# Fitting a nanobody to a helical DUF982 protein

A helical surface that mixes oily and charged side chains poses a chemical problem: a binder must cover the nonpolar groups without stranding the polar ones away from water. The target here was such a case, a DUF982 domain-containing protein from Nitrobacteraceae, and the binder was a 121-residue nanobody.

Target sequence: MGQMQRFEETEASTFTPVSLGYRQMASSLGKKASMSSDPREIRDLLDLAKSWLLLAENEELMASEARSMSARF

Starting nanobody: QVQLVESGGGLVQAGGSLRLSCAASGYTDSARFAGWFRQAPGKEREGVAAMVSGGTSRLYADSVKGRFTISRDKGKNTVYLQMDSLKPEDTATYYCAALIRNPNGSNSFHWGQGTQVTVSS

A model of the two together, with the target as the first chain:
């Protein structure tokens, strides 16, 4: 594999359109938390962001396993 | 064991409204997250709306902000998605999901089987 995508395209991790969407949701929540002055709201937003990241990681794990099988061709 | 069941889907004209329900059974006090997702034919599954247990904060996809509202029933095994000003682009199978903390300390996501929403022009 040659370039960033390339170098971006290590064999260790596979982002998908679904998982990137989940990561965008988490990013939006982090941004919203940084603009809040309410500690309870900040905690809620960060907990929600963590849940979106867990979803993204699960999708990426499943995709990485599927890609590993395909790459054996 | 946690089971999630969606209801409230159907056929509606553009501009109309629907209210989706997601009823949970099992470990309701263990749910940390509840969310609505959708998948249209030929498209990737996407997040629509979400909230955390016990919190007041909500998240919405940009495409539904101002039109959709996620909420919970007090006491509360049921999460709702109120969908107003529906557009044909909202046509999809809608799924609810919850993050559950299992008795062994691990986390798992649970998904409903989906309810169809069809918005005719």
């Amino acid at each position: 594999m040659g370039q960033m995508q390339r170098f971006e395209e290590t064999e260790a991790s596979t982002f998908t359109p679904v998982s990137l969407g989940y990561r965008q949701m988490a990013s939006s929540l982090g941004k919203k938390a940084s603009m809040s002055s309410d500690p309870r709201e900040i905690r809620d937003l960060l907990d929600l962001a963590k849940s979106w990241l867990l979803l993204a990681e699960n999708e990426e794990l499943m995709a990485s396993e599927a890609r590993s099988m395909s790459a054996r061709f | 064991q946690v089971q999630l069941v969606e209801s409230g889907g159907g056929l509606v004209q553009a501009g109309g409204s629907l209210r989706l329900s997601c009823a949970a059974s099992g470990y309701t006090d263990s749910a940390r997250f509840a969310g609505w997702f959708r998948q249209a034919p030929g498209k990737e599954r996407e997040g629509v709306a979400a909230m955390v247990s016990g919190g007041t904060s909500r998240l919405y996809a940009d495409s539904v902000k101002g039109r959709f509202t996620i909420s919970r029933d007090k006491g509360k095994n049921t999460v709702y998605l109120q969908m107003d000003s529906l557009k044909p682009e909202d046509t999809a199978t809608y799924y609810c999901a919850a993050l559950i903390r299992n008795p062994n300390g691990s986390n798992s996501f649970h998904w409903g089987q989906g309810t169809q929403v069809t918005v005719s022009s």

All structures and binding outcomes here were computed, and none was measured. Residues are numbered sequentially along each chain, not by an antibody scheme. Each variant was built from the running best, initially the starting nanobody.

## L99I+N107Y

Introduced into the starting nanobody, L99I+N107Y boosted predicted binding. The start had no reliable placement on the target, whereas now the binder's CDR3 lay along a helix, with I99 against target S51, L54 and L55, and Y107 against target K50 and L54. Both side chains offered nonpolar surface suited to leucines, though neither could be credited alone. This variant became the running best.

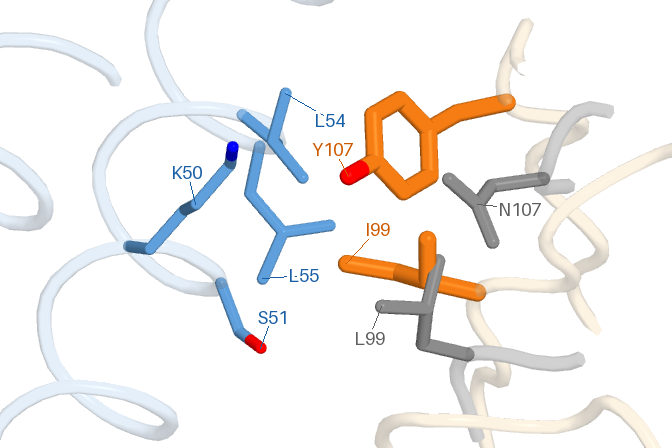
L99I+N107Y is shown beside target K50, S51, L54 and L55, with old side chains gray, new ones orange and target residues blue. Here and below, any dashes link polar atoms that lie close in one sampled model; a bond that most other predictions lack is treated as absent in the text.

## T56P+I99M

Next to the running best, T56P+I99M was predicted to bind far worse. Binder T56, in CDR2, had made a backbone hydrogen bond to target D44, and I99 had covered target S51, L54 and L55. The variant could not be placed with confidence. Proline lacks a backbone NH and methionine is more flexible than isoleucine, so either might have been responsible.

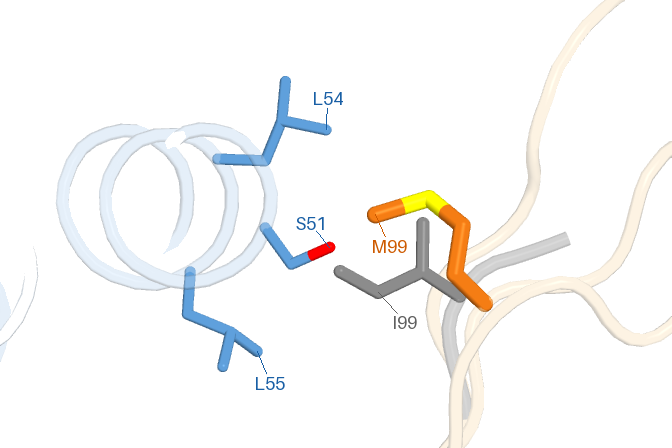
I99M is shown near target S51, L54 and L55, with the variant laid onto the earlier design's pose.

## R32K+A50W

The R32K+A50W variant was the weaker predicted binder. In the binder's CDR1, R32 had formed a salt bridge with target D47 while sitting near the positive target K50; its replacement only grazed target S51. In CDR2, tryptophan reached target M25, L48 and W52, where alanine had made little contact. However, binder L59 lost target M25 and W52 and shifted onto L48, suggesting that the large ring displaced a neighbor.

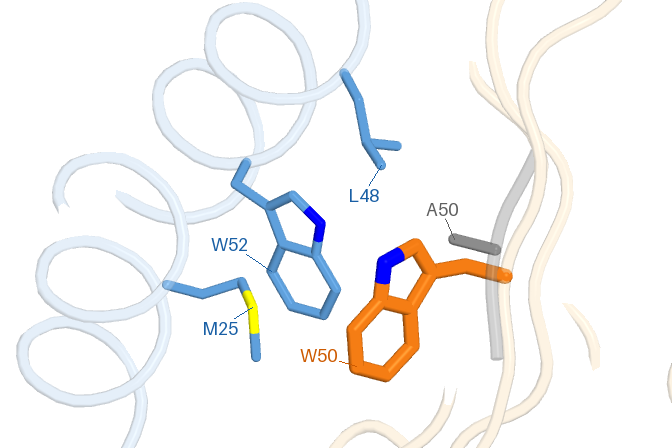
A50W is shown with target M25, L48 and W52.

## S57T

With S57T in CDR2, the binder's modelled grip tightened greatly. Serine and threonine both lay against target D44 and hydrogen-bonded to it, including through the backbone, so the contacts did not explain the gain. Threonine's extra methyl group may have steadied the loop. S57T was carried forward.

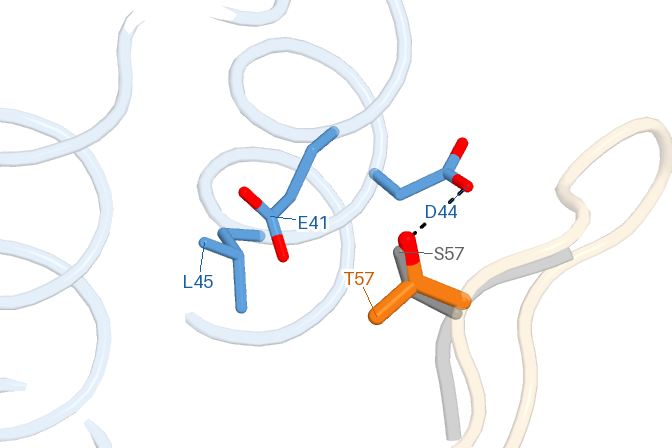
S57T is shown with target E41, D44 and L45.

## V52Y+F109L

Swapped into the running best, V52Y+F109L severely impaired predicted binding. Binder V52, in CDR2, had rested on target D44, D47 and L48, and F109, in CDR3, on target L54, L55 and N58. No dependable binding arrangement remained. Tyrosine may have been too large for valine's place, but the mutations were not separated.

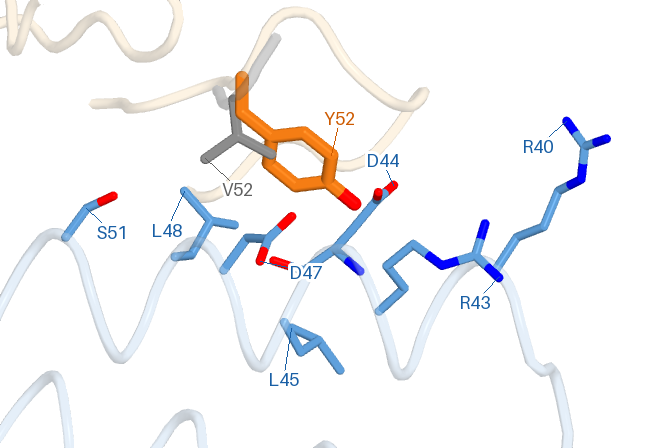
V52Y is shown near target R40, R43, D44, L45, D47, L48 and S51, with the variant laid onto the earlier design's pose.

## T56R

Compared with the running best, T56R was expected to bind about equally well. Arginine kept the backbone hydrogen bond to target D44 but brought a positive charge near target R40. A backbone bond can survive a side-chain swap, and water may have screened the repulsion. The running best kept threonine.

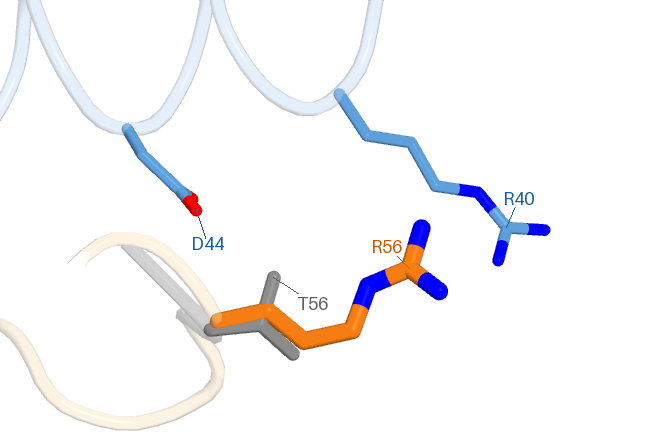
T56R is shown with target R40 and D44.

## R32Q+Y107D

The R32Q+Y107D variant was predicted to be neither stronger nor weaker. Binder R32 gave up its salt bridge to target D47 and hydrogen bond to S51, while Y107 gave up a hydrogen bond to target K50 and packing on L54. Both replacements merely brushed target L54, and binder R101 came near the like-charged target K50. The contacts did not explain why these losses cost so little, and neither mutation was kept.

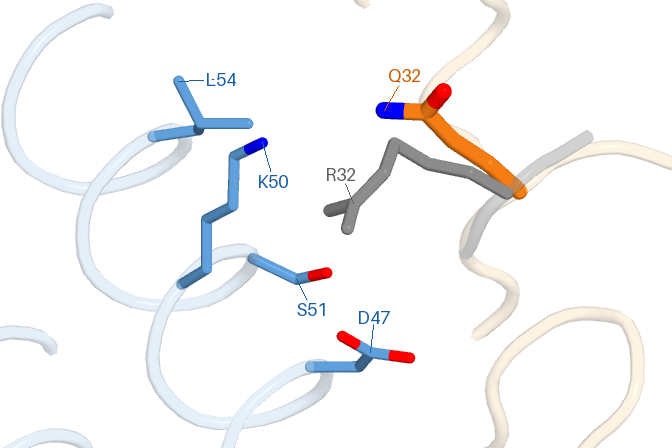
R32Q is shown with target D47, K50, S51 and L54.

## S106I

S106I left the computed grip much as it was. Neither side chain at this CDR3 position touched the target consistently, so the added nonpolar surface presumably had nothing to cover. It was not retained.

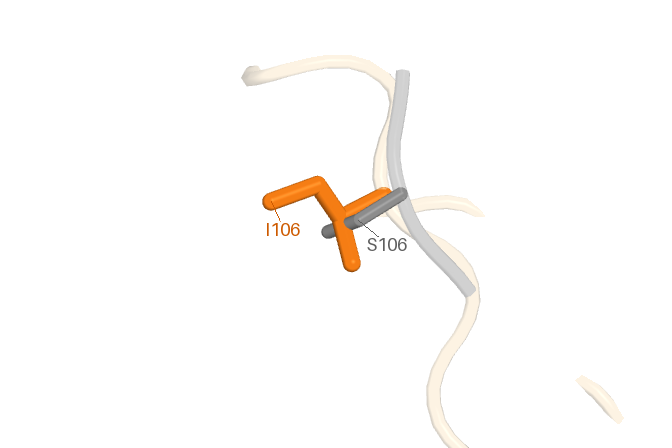
S106I is shown, with no target residue close enough to draw.

## T57Y+F109V

Placed in the running best, T57Y+F109V improved predicted binding. Binder T57 had engaged only target D44. Tyrosine kept the backbone bond there, lay across target E41, D44, L45 and L48, and hydrogen-bonded to target K32, as suits a nonpolar ring with a polar tip. Binder V109 retained target L55 and N58 but not L54, and binder L59 lost target M25. The gain belonged to the pair, and both mutations were carried forward.

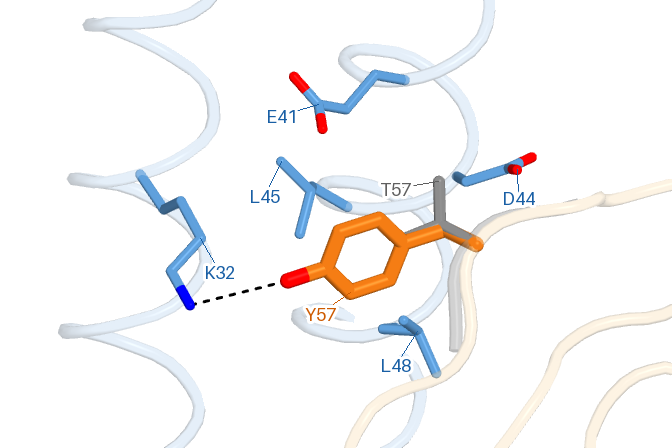
T57Y is shown with target K32, E41, D44, L45 and L48.

## Y57T+N104R

Against this running best, Y57T+N104R bound about equally well in the prediction. Binder T57 again engaged only target D44, and CDR3 position 104 had no lasting contact before or after. This cautioned against attributing the earlier gain to tyrosine's wider reach. The running best kept Y57 and N104.

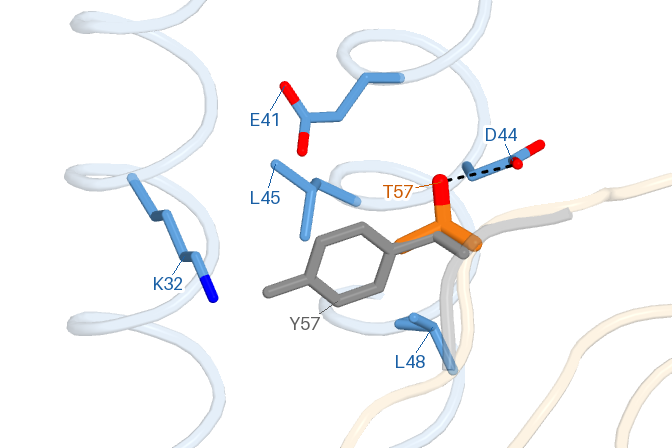
Y57T is shown with target K32, E41, D44, L45 and L48.

## R101Q+N102D

The R101Q+N102D variant was neither stronger nor weaker as modelled. These CDR3 positions had no stable target contact in either form, which probably explained why the shift toward negative charge mattered little. The pair was set aside.

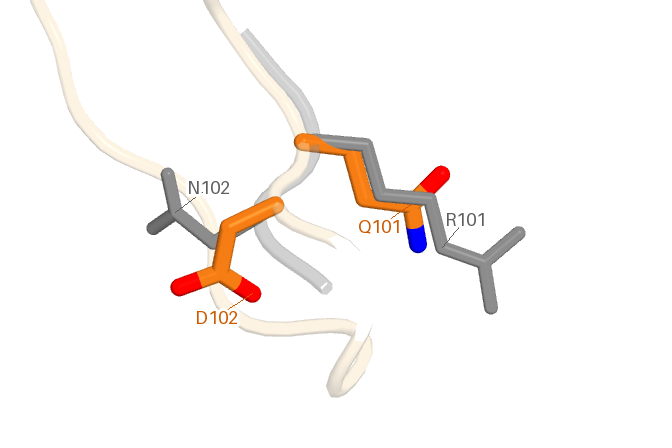
R101Q+N102D is shown, with no target residue close enough to draw.

## V52P+G55L

V52P+G55L loosened the predicted grip. At binder position 52, proline retained target D44 and L48 but lost D47. At binder position 55, leucine only skimmed target D44, as glycine had. Both mutations restrict backbone geometry, so CDR2 may have fitted the helix less comfortably.

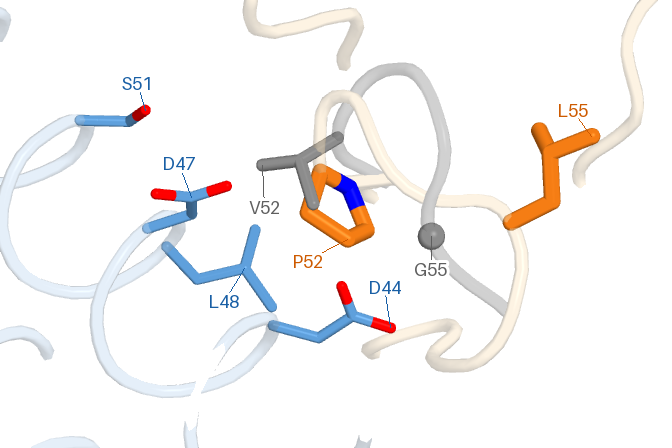
V52P+G55L is shown with target D44, D47, L48 and S51.

## S30G+T56R

Swapped into the running best, S30G+T56R did not appreciably alter predicted binding, and it was not adopted. Binder position 30, in CDR1, remained without steady contact. R56 again kept the backbone bond to target D44 while approaching target R40. Binder R32 also came near target K50, and binder V52 lost target D44, apparently at little net cost.

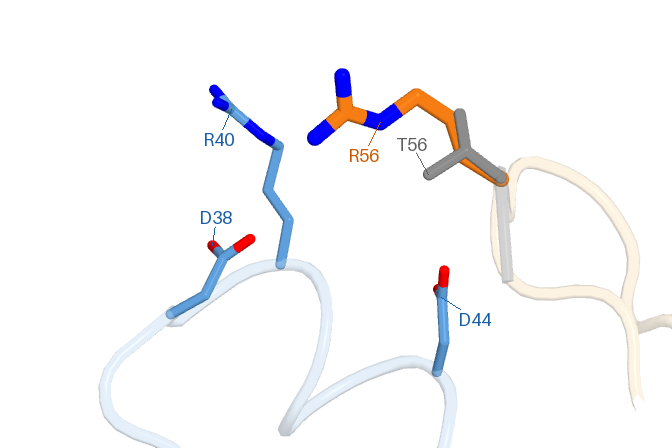
T56R is shown with target D38, R40 and D44.

## I100V

Beside the running best, I100V was predicted to bind about as well. Unlike its neighbor I99, this CDR3 residue had no persistent target contact at either size, so the lost carbon probably contributed little. Isoleucine stayed.

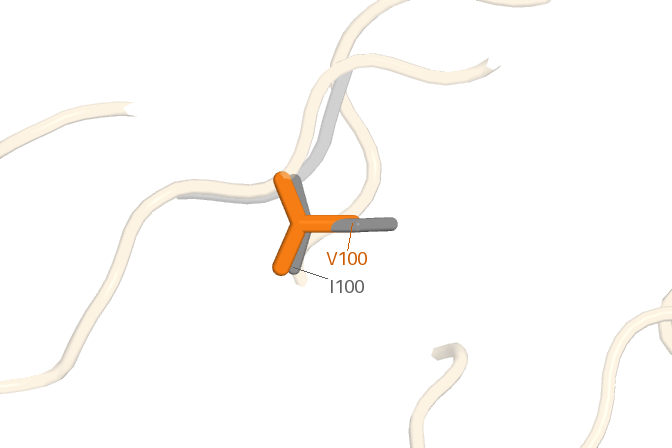
I100V is shown, with no target residue close enough to draw.

## I99V+V109S

The I99V+V109S variant was the weaker binder by prediction. Binder V99 still met target S51 and L55 but no longer reached L54, and S109 made only glancing contact with target L55 and N58, which valine had covered. Binder W111 gained contact with target L55. Together, the smaller side chains probably left the leucine patch less well buried.

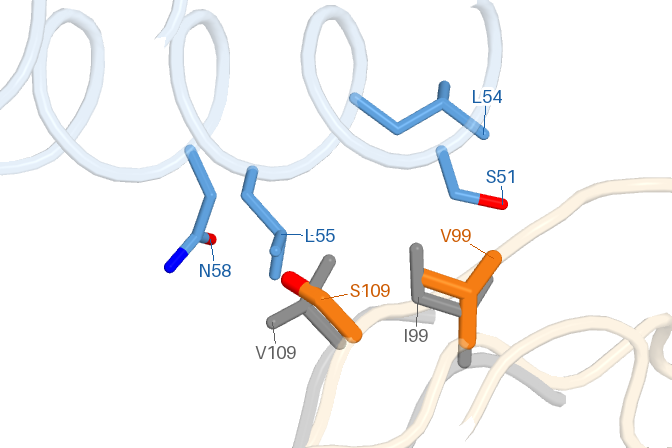
I99V+V109S is shown with target S51, L54, L55 and N58.

## Y57G

Y57G greatly loosened the modelled grip. Binder G57 hardly touched target D44, and tyrosine's hydrogen bonds to target K32 and D44 were gone, along with its packing on E41, L45 and L48. Considered with serine and threonine, this suggested that the position needed some side-chain bulk, for contact or for loop stability.

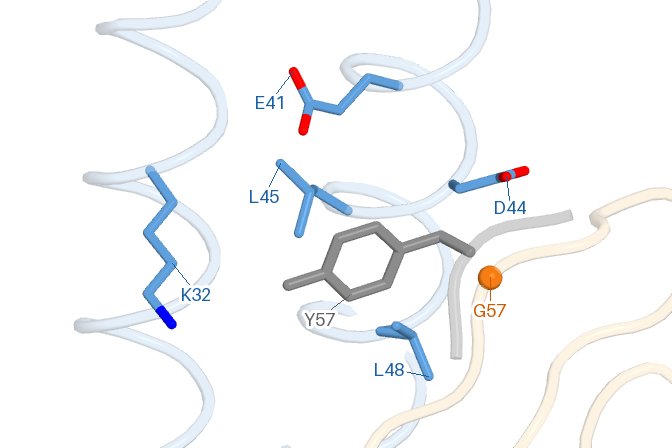
Y57G is shown with target K32, E41, D44, L45 and L48.

## A31I+Y57T

Put into the running best, A31I+Y57T left predicted binding essentially unchanged. Binder position 31, in CDR1, made no steady contact with either side chain. T57 traded tyrosine's broad coverage for packing and hydrogen bonds at target D44 alone, and again seemed an adequate substitute. Neither mutation was carried forward.

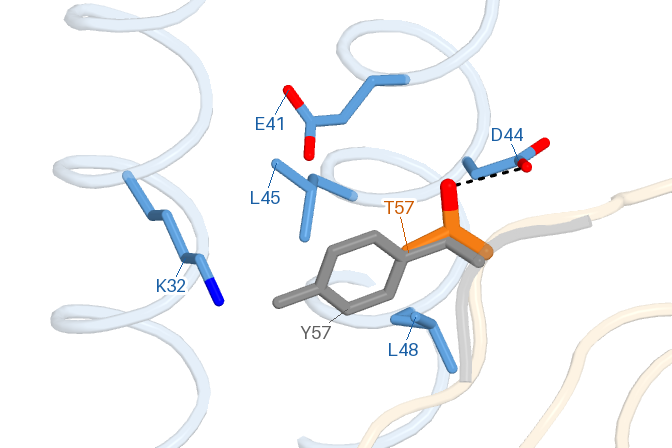
Y57T is shown with target K32, E41, D44, L45 and L48.

## T56D

Next to the running best, T56D was expected to bind about equally well, and it was not kept. Aspartate, like threonine and arginine, preserved the backbone hydrogen bond to target D44. Tolerance of either charge suggested that binder position 56 contributed mainly through its main chain.

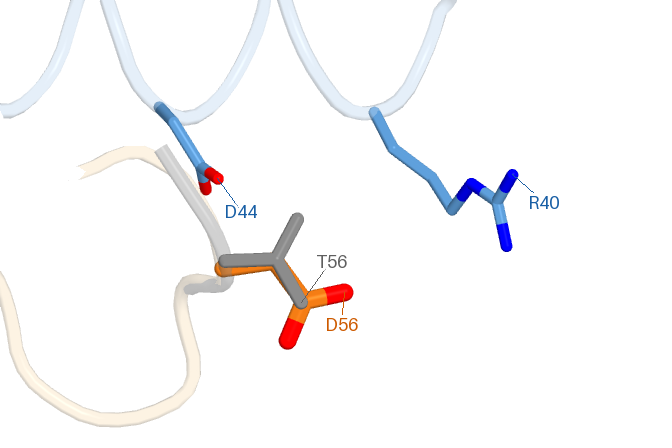
T56D is shown with target R40 and D44.

## The overall best design

The best design carried S57Y+L99I+N107Y+F109V. It was predicted to bind far better than the start, with a confidently modelled interface.

Its sequence: QVQLVESGGGLVQAGGSLRLSCAASGYTDSARFAGWFRQAPGKEREGVAAMVSGGTYRLYADSVKGRFTISRDKGKNTVYLQMDSLKPEDTATYYCAAIIRNPNGSYSVHWGQGTQVTVSS

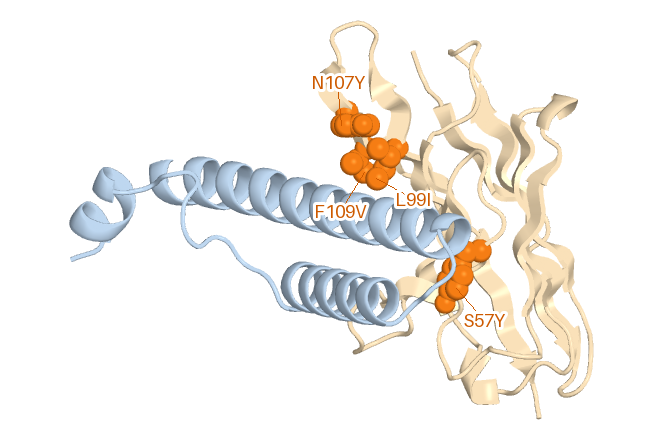
The whole complex is shown with the target pale blue, the binder pale orange and side chains that differ from the start as orange spheres.

## What this target wants from a binder

The predictions favored a CDR2 anchored at target D44. Binder position 57 did best with tyrosine or threonine, position 56 accepted varied side chains while its backbone bond survived, and V52 fitted against target D44, D47 and L48. In CDR3, they favored the branched nonpolar pair I99 and V109 over target S51, L54, L55 and N58. Binder Y107 met target K50 and L54, though it could be replaced along with R32 at little predicted cost.

Positions that were never mutated completed the modelled interface. Binder F33 covered target L48, S51 and L55, and binder L59 covered target L29 and W52. In the binder's framework, F37 lay on target Y22, W52 and L55, E44 rested on target P17 and V18, and R45 made a hydrogen bond to target Y22 and a salt bridge with target E59.

The predictions disfavored glycine or serine at binder position 57, and shrinking 99 and 109 together. Variants with proline at 52 or 56, or a large ring at 50 or 52, also fared worse, although each carried a second mutation. Changes at binder positions without steady target contact offered no evident predicted benefit.